# Substitutions in a minibinder against a Planctomycetia helix-turn-helix protein

The starting design was a helical minibinder of 83 residues that rested its first two helices, and the loop between them, against a helix-turn-helix domain protein from Planctomycetia. All structures and effects on binding described here came from computational prediction, not from experiment.

Target sequence: MQNQARSNVLLVNAREAATMLAVSPRKLWAMTFEETPSLPYVRCGRLVRYSPNDLRRWIDVQRKGGDNDE

Starting design: SEAEKNAIMDAAYAKILNDLSEREGKLAISLLEQIAKQKSKSAAEKIAGEYRLIFEKQGFSEKIIQLILEQAEIVIDKVAALQ

Backbone model:
Amino acid sequence: MQNQARSNVLLVNAREAATMLAVSPRKLWAMTFEETPSLPYVRCGRLVRYSPNDLRRWIDVQRKGGDNDE
Amino acid sequence: SEAEKNAIMDAAYAKILNDLSEREGKLAISLLEQIAKQKSKSAAEKIAGEYRLIFEKQGFSEKIIQLILEQAEIVIDKVAALQ
Repeated sequence: MQNQARSNVLLVNAREAATMLAVSPRKLWAMTFEETPSLPYVRCGRLVRYSPNDLRRWIDVQRKGGDNDE
Repeated sequence: SEAEKNAIMDAAYAKILNDLSEREGKLAISLLEQIAKQKSKSAAEKIAGEYRLIFEKQGFSEKIIQLILEQAEIVIDKVAALQ
């Protein structure tokens, strides 16, 4: 198994993730554990953290292309 | 008001998400949501007492139990003060 160092990967806590997504902490909880598709998270020991790259990819999945009349 | 109640709940959610594991957080959120449904402070406090036993059976450390119960007390007291 080969691994490489991920020197530019950062994790954020729930308050930072909620701010980045412009949602309340209550909504962030629902997005992570109750809604589908689930907001991805990282287990950091016993704690829940978020990867900004994973959040960005999750947003791309939510994007309503083709049927938006923006 | 509902906006003030939502702000109280949001603060507790932020603490829970930041400081607890997924398993601990799910039970803590369950407690907070049950408390939010109660019409009296005493009914909410009774529920918090019942959840303490659940936390002990789940093997949560005393530090974690106190963190959760402190958040529950804050929610109970601040919601009661709005009325």

Binder Y13, L17 and I29 gathered around the target's W29, with the first two also reaching neighbouring helical residues. Binder E24 and E33 formed salt bridges with target R46 and R26, respectively. Each candidate was made from, and compared with, the best design so far, called the incumbent. Substitution positions always refer to the binder.

## Y to Q at position 13

In the first helix, Y13 lay against the target's P25, R26 and W29. Glutamine in its place gave a poorer predicted binder, with no reliable placement on the target. A flexible amide probably could not replace the broad packing surface of a ring.

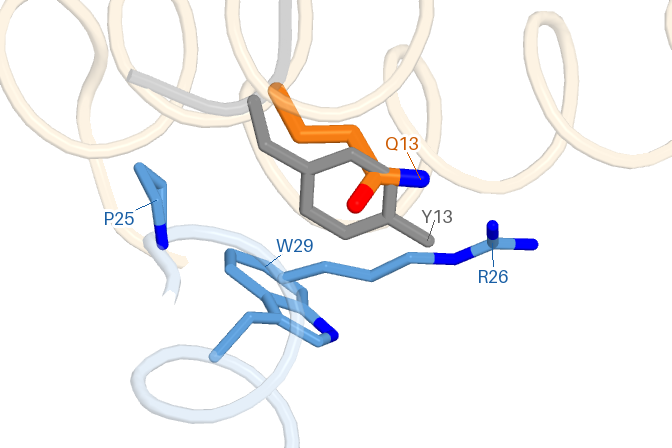
Y to Q at position 13, overlaid on the earlier pose, with the old side chain gray, the new one orange, and target P25, R26 and W29 blue. In every panel, a dashed line is a polar contact in that particular model; the text goes by what most predictions agree on, which may be fewer bonds.

## L to E at position 17

The loop residue L17, which touched target A14, L28 and W29, became glutamate. This candidate was a far poorer predicted binder, and its pose was uncertain. Burying a charge among nonpolar side chains was the likely cost.

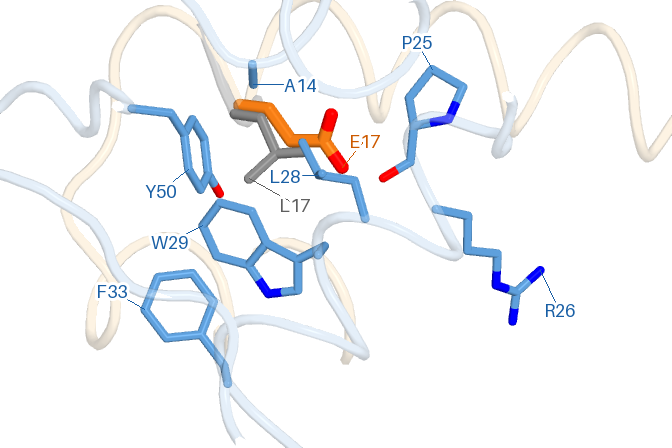
L to E at position 17, near target A14, L28 and W29.

## D to V at position 19 and S to W at position 21

Valine replaced D19, which grazed target R46 and L47, and tryptophan replaced S21, which leaned on that same arginine. The result was a poorer predicted binder without a dependable pose. Tryptophan may have crowded the loop, but neither substitution was tested alone.

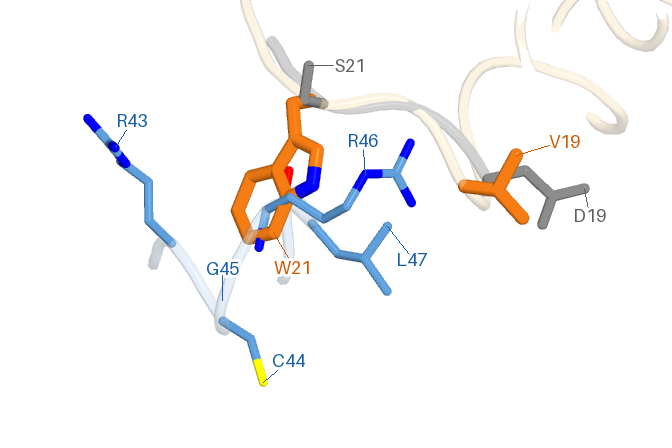
D to V at position 19 and S to W at position 21, overlaid on the earlier pose near target R46 and L47.

## L to G at position 17

Glycine removed the side chain with which L17 met target A14, L28 and W29. The candidate proved a poorer predicted binder and could not be placed with confidence. Lost nonpolar packing and a looser loop were both plausible causes.

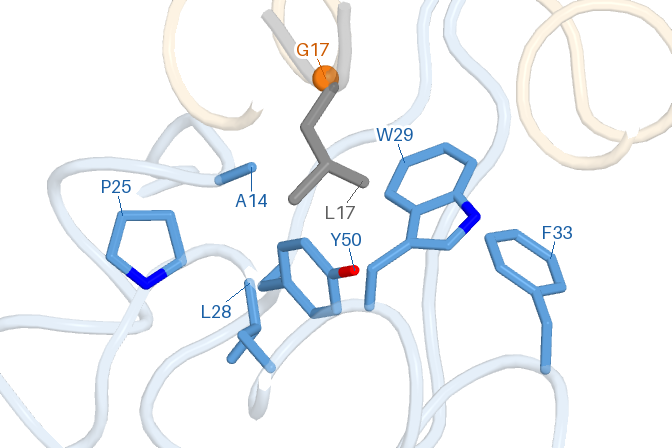
L to G at position 17, beside target A14, L28 and W29.

## Y to K at position 13

Lysine took the place of the Y13 ring that covered target P25, R26 and W29. A far poorer predicted binder resulted, with no settled orientation. Besides removing the ring, lysine would bring a positive charge near target R26, which may explain why it fared worse than glutamine.

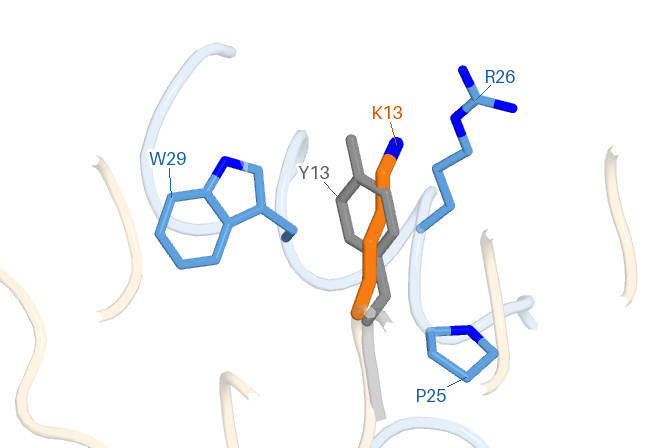
Y to K at position 13, overlaid on the earlier pose with target P25, R26 and W29.

## D to N at position 19

Binder D19, only lightly in contact with target R46 and L47, was exchanged for its neutral amide. This was a better predicted binder and became the incumbent. N19 hydrogen-bonded through its backbone to target R46, and binder I29 gained contact with target R26. However, binder Y13 lost its packing on target P25 and W29, as did binder L17 on target L28. These mixed changes did not clearly explain the gain.

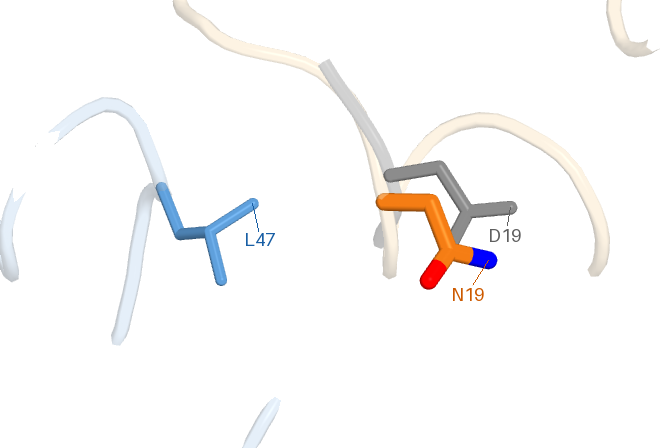
D to N at position 19, beside target L47.

## Y to F at position 13 and I to L at position 64

Y13, now resting only on target R26, became phenylalanine, while I64 in the fourth helix, which touched target R46, became leucine. Together they made a better predicted binder, and both were carried forward. F13 covered target P25, R26 and W29, whereas L64 only brushed target R46. Binder N6, M9 and D10 also gained contacts with target R26. A ring without the hydroxyl may have seated the first helix more snugly, although the two substitutions were not separated.

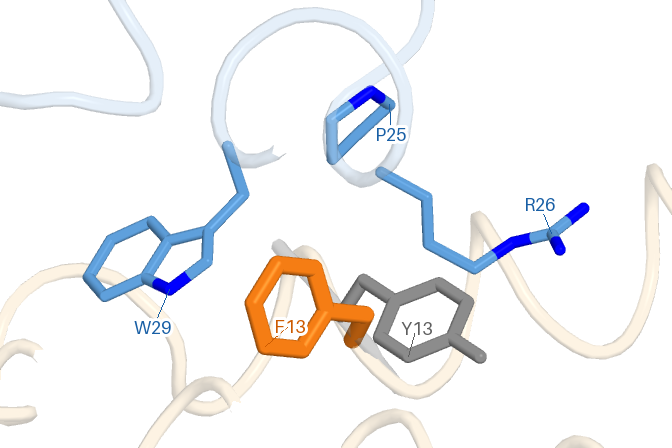
Y to F at position 13, against target P25, R26 and W29.

## L to Y at position 17 and E to D at position 22

Tyrosine replaced L17, by now against target A14, R15 and P25, and aspartate shortened E22, a second-helix residue touching target F33. The pair yielded a far poorer predicted binder whose contacts could not be trusted. Tyrosine may have been too large for the site, though the shorter acid could also have contributed.

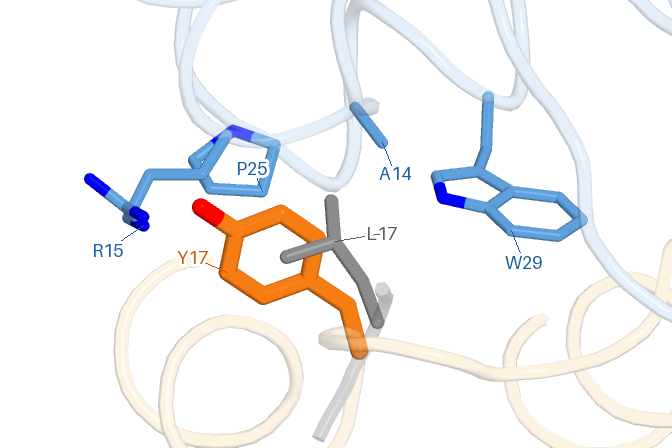
L to Y at position 17, among target A14, R15, P25 and W29.

## N to H at position 6

In the first helix, N6 hydrogen-bonded to target R26. With histidine there, the design was a poorer predicted binder. H6 found no consistent partner. Binder A14 gained contact with target P25, but binder M9 and D10 lost contacts at target P25 and R26. The asparagine apparently helped hold this stretch of helix in place.

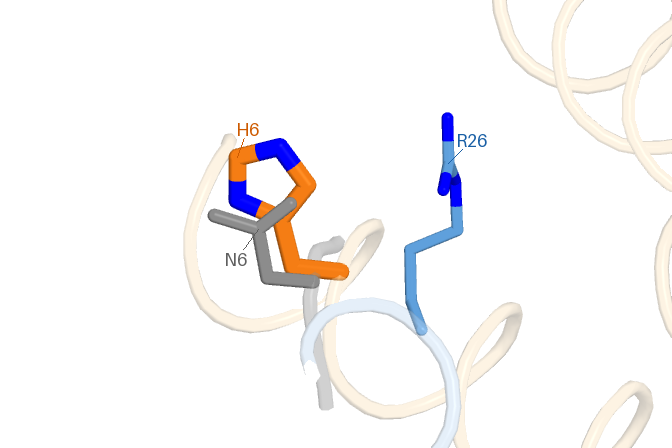
N to H at position 6, near target R26.

## N to E at position 18

Glutamate replaced the loop's N18, which touched target N13 and R15, hydrogen-bonded to the backbone of target A14 and R15, and used its own backbone to bond to target R49. It gave a far poorer predicted binder, with an unresolved pose. Being longer and lacking a side-chain hydrogen-bond donor, glutamate probably could not sustain that network.

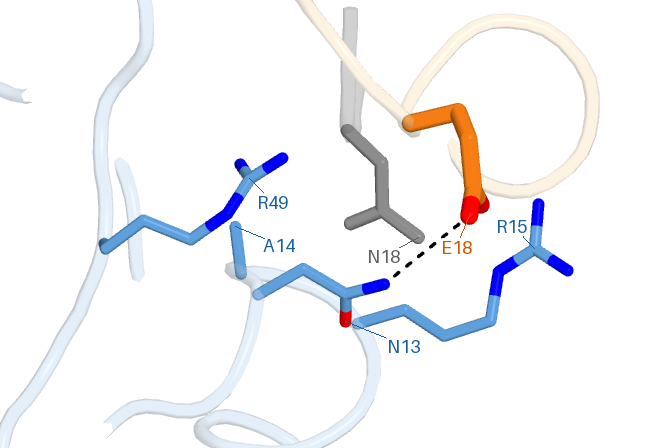
N to E at position 18, with target N13, A14, R15 and R49.

## S to W at position 21 and I to M at position 29

S21, against target R46, became tryptophan, and I29, against target R26 and W29, became methionine. The candidate was a far poorer predicted binder and lacked a credible pose. Both candidates with tryptophan at position 21 had thus lost ground, suggesting limited room, but each carried a second substitution.

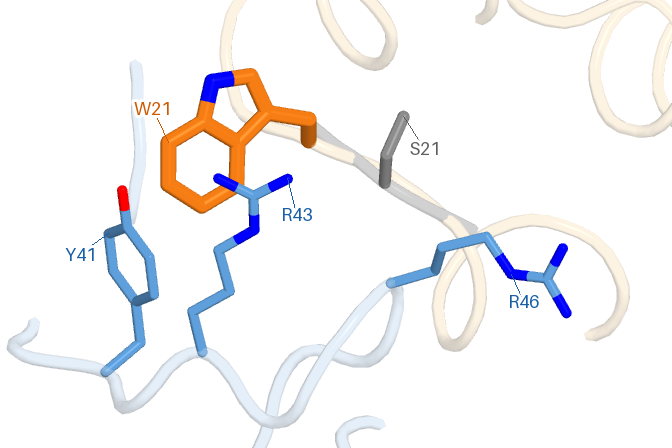
S to W at position 21, near target Y41, R43 and R46.

## G to V at position 25

G25, in the second helix, just reached target W29. Introducing valine produced a far poorer predicted binder that could not be reliably positioned. The absence of a side chain probably allowed this helix to approach the tryptophan closely.

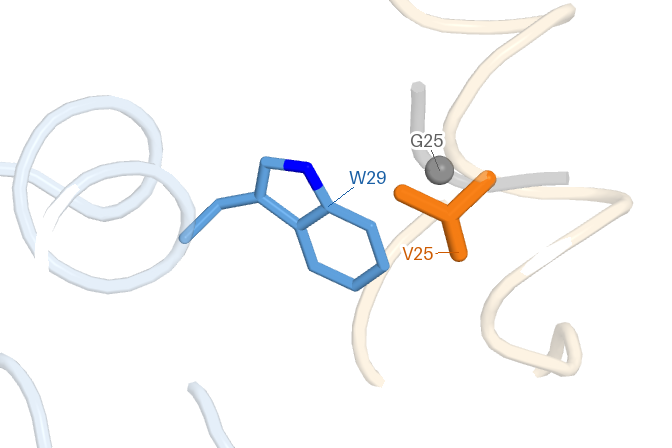
G to V at position 25, beside target W29.

## L to I at position 17

L17, in contact with target A14, R15 and P25, was changed to its isomer. A better predicted binder emerged and took over as incumbent. I17 kept those contacts and added target W29, while binder D10 reached target S24 and binder N18 hydrogen-bonded to target N13. The site seemed to prefer a medium-sized aliphatic residue, with branching nearer the backbone giving the closer fit.

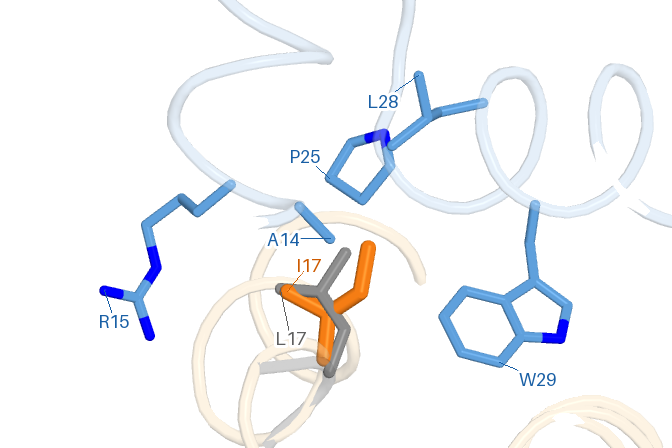
L to I at position 17, among target A14, R15, P25, L28 and W29.

## K to R at position 46

Binder K46, in the third helix and without lasting target contact, became arginine. The candidate was a comparable predicted binder and was not retained. The arginine did not engage the target either, consistent with a conservative change outside the interface.

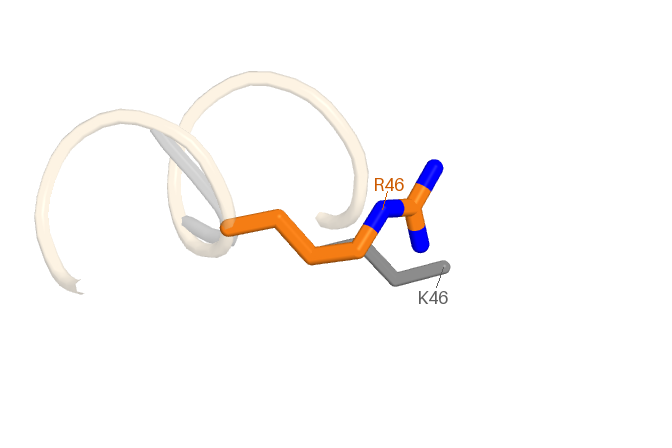
K to R at position 46, with no target residue near enough to draw.

## D to A at position 10 and E to M at position 22

Alanine replaced D10, which lay along target S24, P25 and R26, holding the last by a salt bridge and a hydrogen bond to its backbone. Methionine replaced E22 against target F33. The combination was a poorer predicted binder. M22 still touched target F33, but A10 had no stable contact, binder N6 and M9 let go of target R26, and binder I17 left target R15. Losing the aspartate was the likelier cause, though it was not isolated.

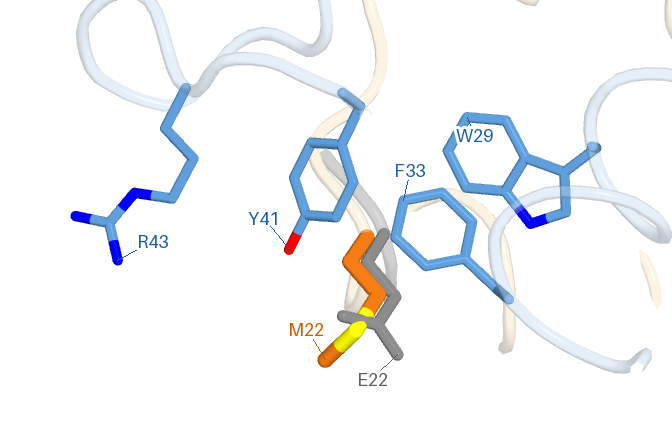
E to M at position 22, near target W29, F33, Y41 and R43.

## E to M at position 24 and K to Y at position 26

In the second helix, methionine replaced E24, the salt-bridge partner of target R46, and tyrosine replaced K26, which skimmed target W29. This made a far poorer predicted binder. M24 only packed against target R46, Y26 grazed target W29 and E34, and binder D10 lost contacts with target S24 and R26. The missing charge pair plausibly mattered, but tyrosine could have shared the blame.

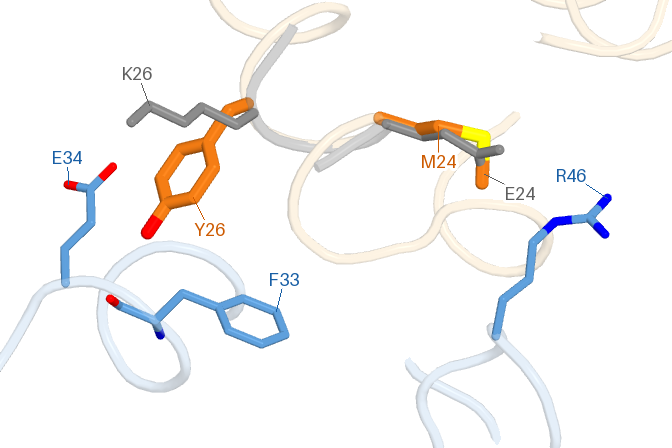
E to M at position 24 and K to Y at position 26, with target F33, E34 and R46.

## N to D at position 19

N19, which now merely brushed target L47, was returned to aspartate. The reversal was neither a better nor a poorer predicted binder to any clear degree, so N19 stayed. D19 made a backbone hydrogen bond to target R46, showing that this bond did not require asparagine. The amide's earlier advantage may have depended on the surrounding sequence.

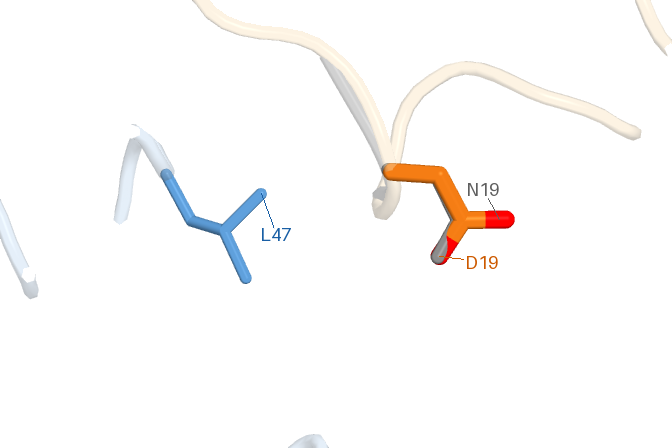
N to D at position 19, beside target L47.

## L to R at position 20 and S to T at position 21

The loop's L20, against target W29, became arginine, and S21, against target R46, became threonine. The outcome was a far poorer predicted binder. R20 made only glancing contact with target W29, R46 and V48, as did T21 with target W29. Binder N19 settled onto target L47, but binder D10 and N18 lost hydrogen bonds to target R26 and N13, respectively. Either the added charge or the added branching may have displaced the loop.

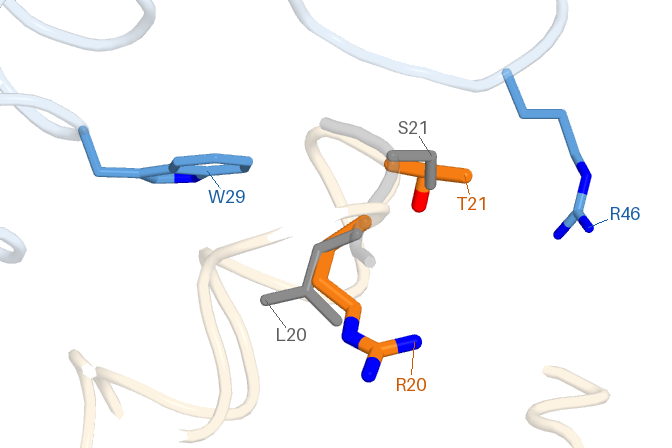
L to R at position 20 and S to T at position 21, near target W29 and R46.

## F to D at position 13 and N to W at position 19

Aspartate replaced F13 over target P25, R26 and W29, and tryptophan replaced N19 at the edge of target L47. This candidate was a far poorer predicted binder, with no well-defined pose. Loss of the ring would fit the earlier results at position 13, although bulk at position 19 may also have hurt.

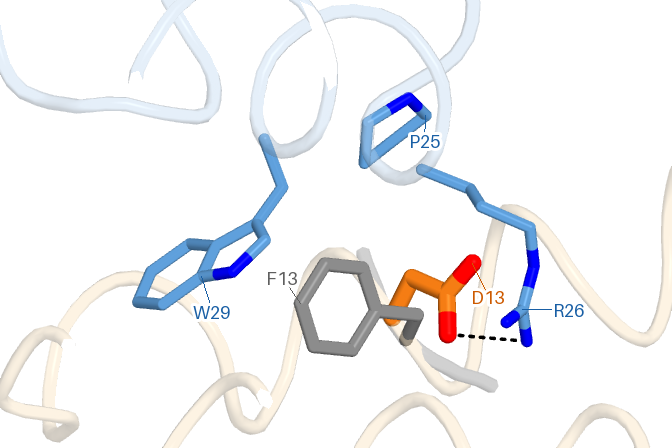
F to D at position 13, against target P25, R26 and W29.

## The final design: F13, I17, N19 and L64

The best design combined Y to F at position 13, L to I at position 17, D to N at position 19 and I to L at position 64. It was a far better predicted binder than the start, with a confidently modelled interface.

Final design: SEAEKNAIMDAAFAKIINNLSEREGKLAISLLEQIAKQKSKSAAEKIAGEYRLIFEKQGFSEKLIQLILEQAEIVIDKVAALQ

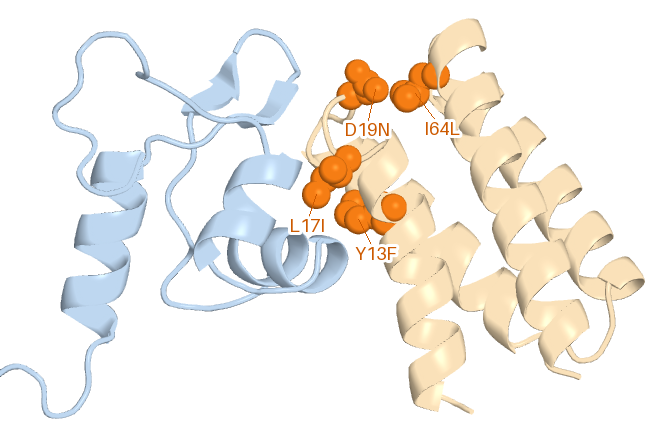
The final complex, with the target pale blue, the binder pale orange and the substituted side chains as orange spheres.

The predictions favored a closely fitted nonpolar surface over target P25 and W29, built from an aromatic ring at binder position 13 and isoleucine at 17. Binder L20 and I29 supported it, and G25 apparently left room for the target's tryptophan.

Around this centre they favored specific polar partners. Binder N18 bonded along target N13 to R15, binder N6, D10 and E33 held target R26, and binder E24 paired with target R46. Of these, only N6 and N18 were tested singly.

The predictions disfavored polar or charged replacements for the ring at 13, a charge or glycine at 17, glutamate at 18 and valine at 25. Paired substitutions suggested, less firmly, keeping the acids at 10 and 24 and avoiding a charge at 20 or added bulk at 17 and 21.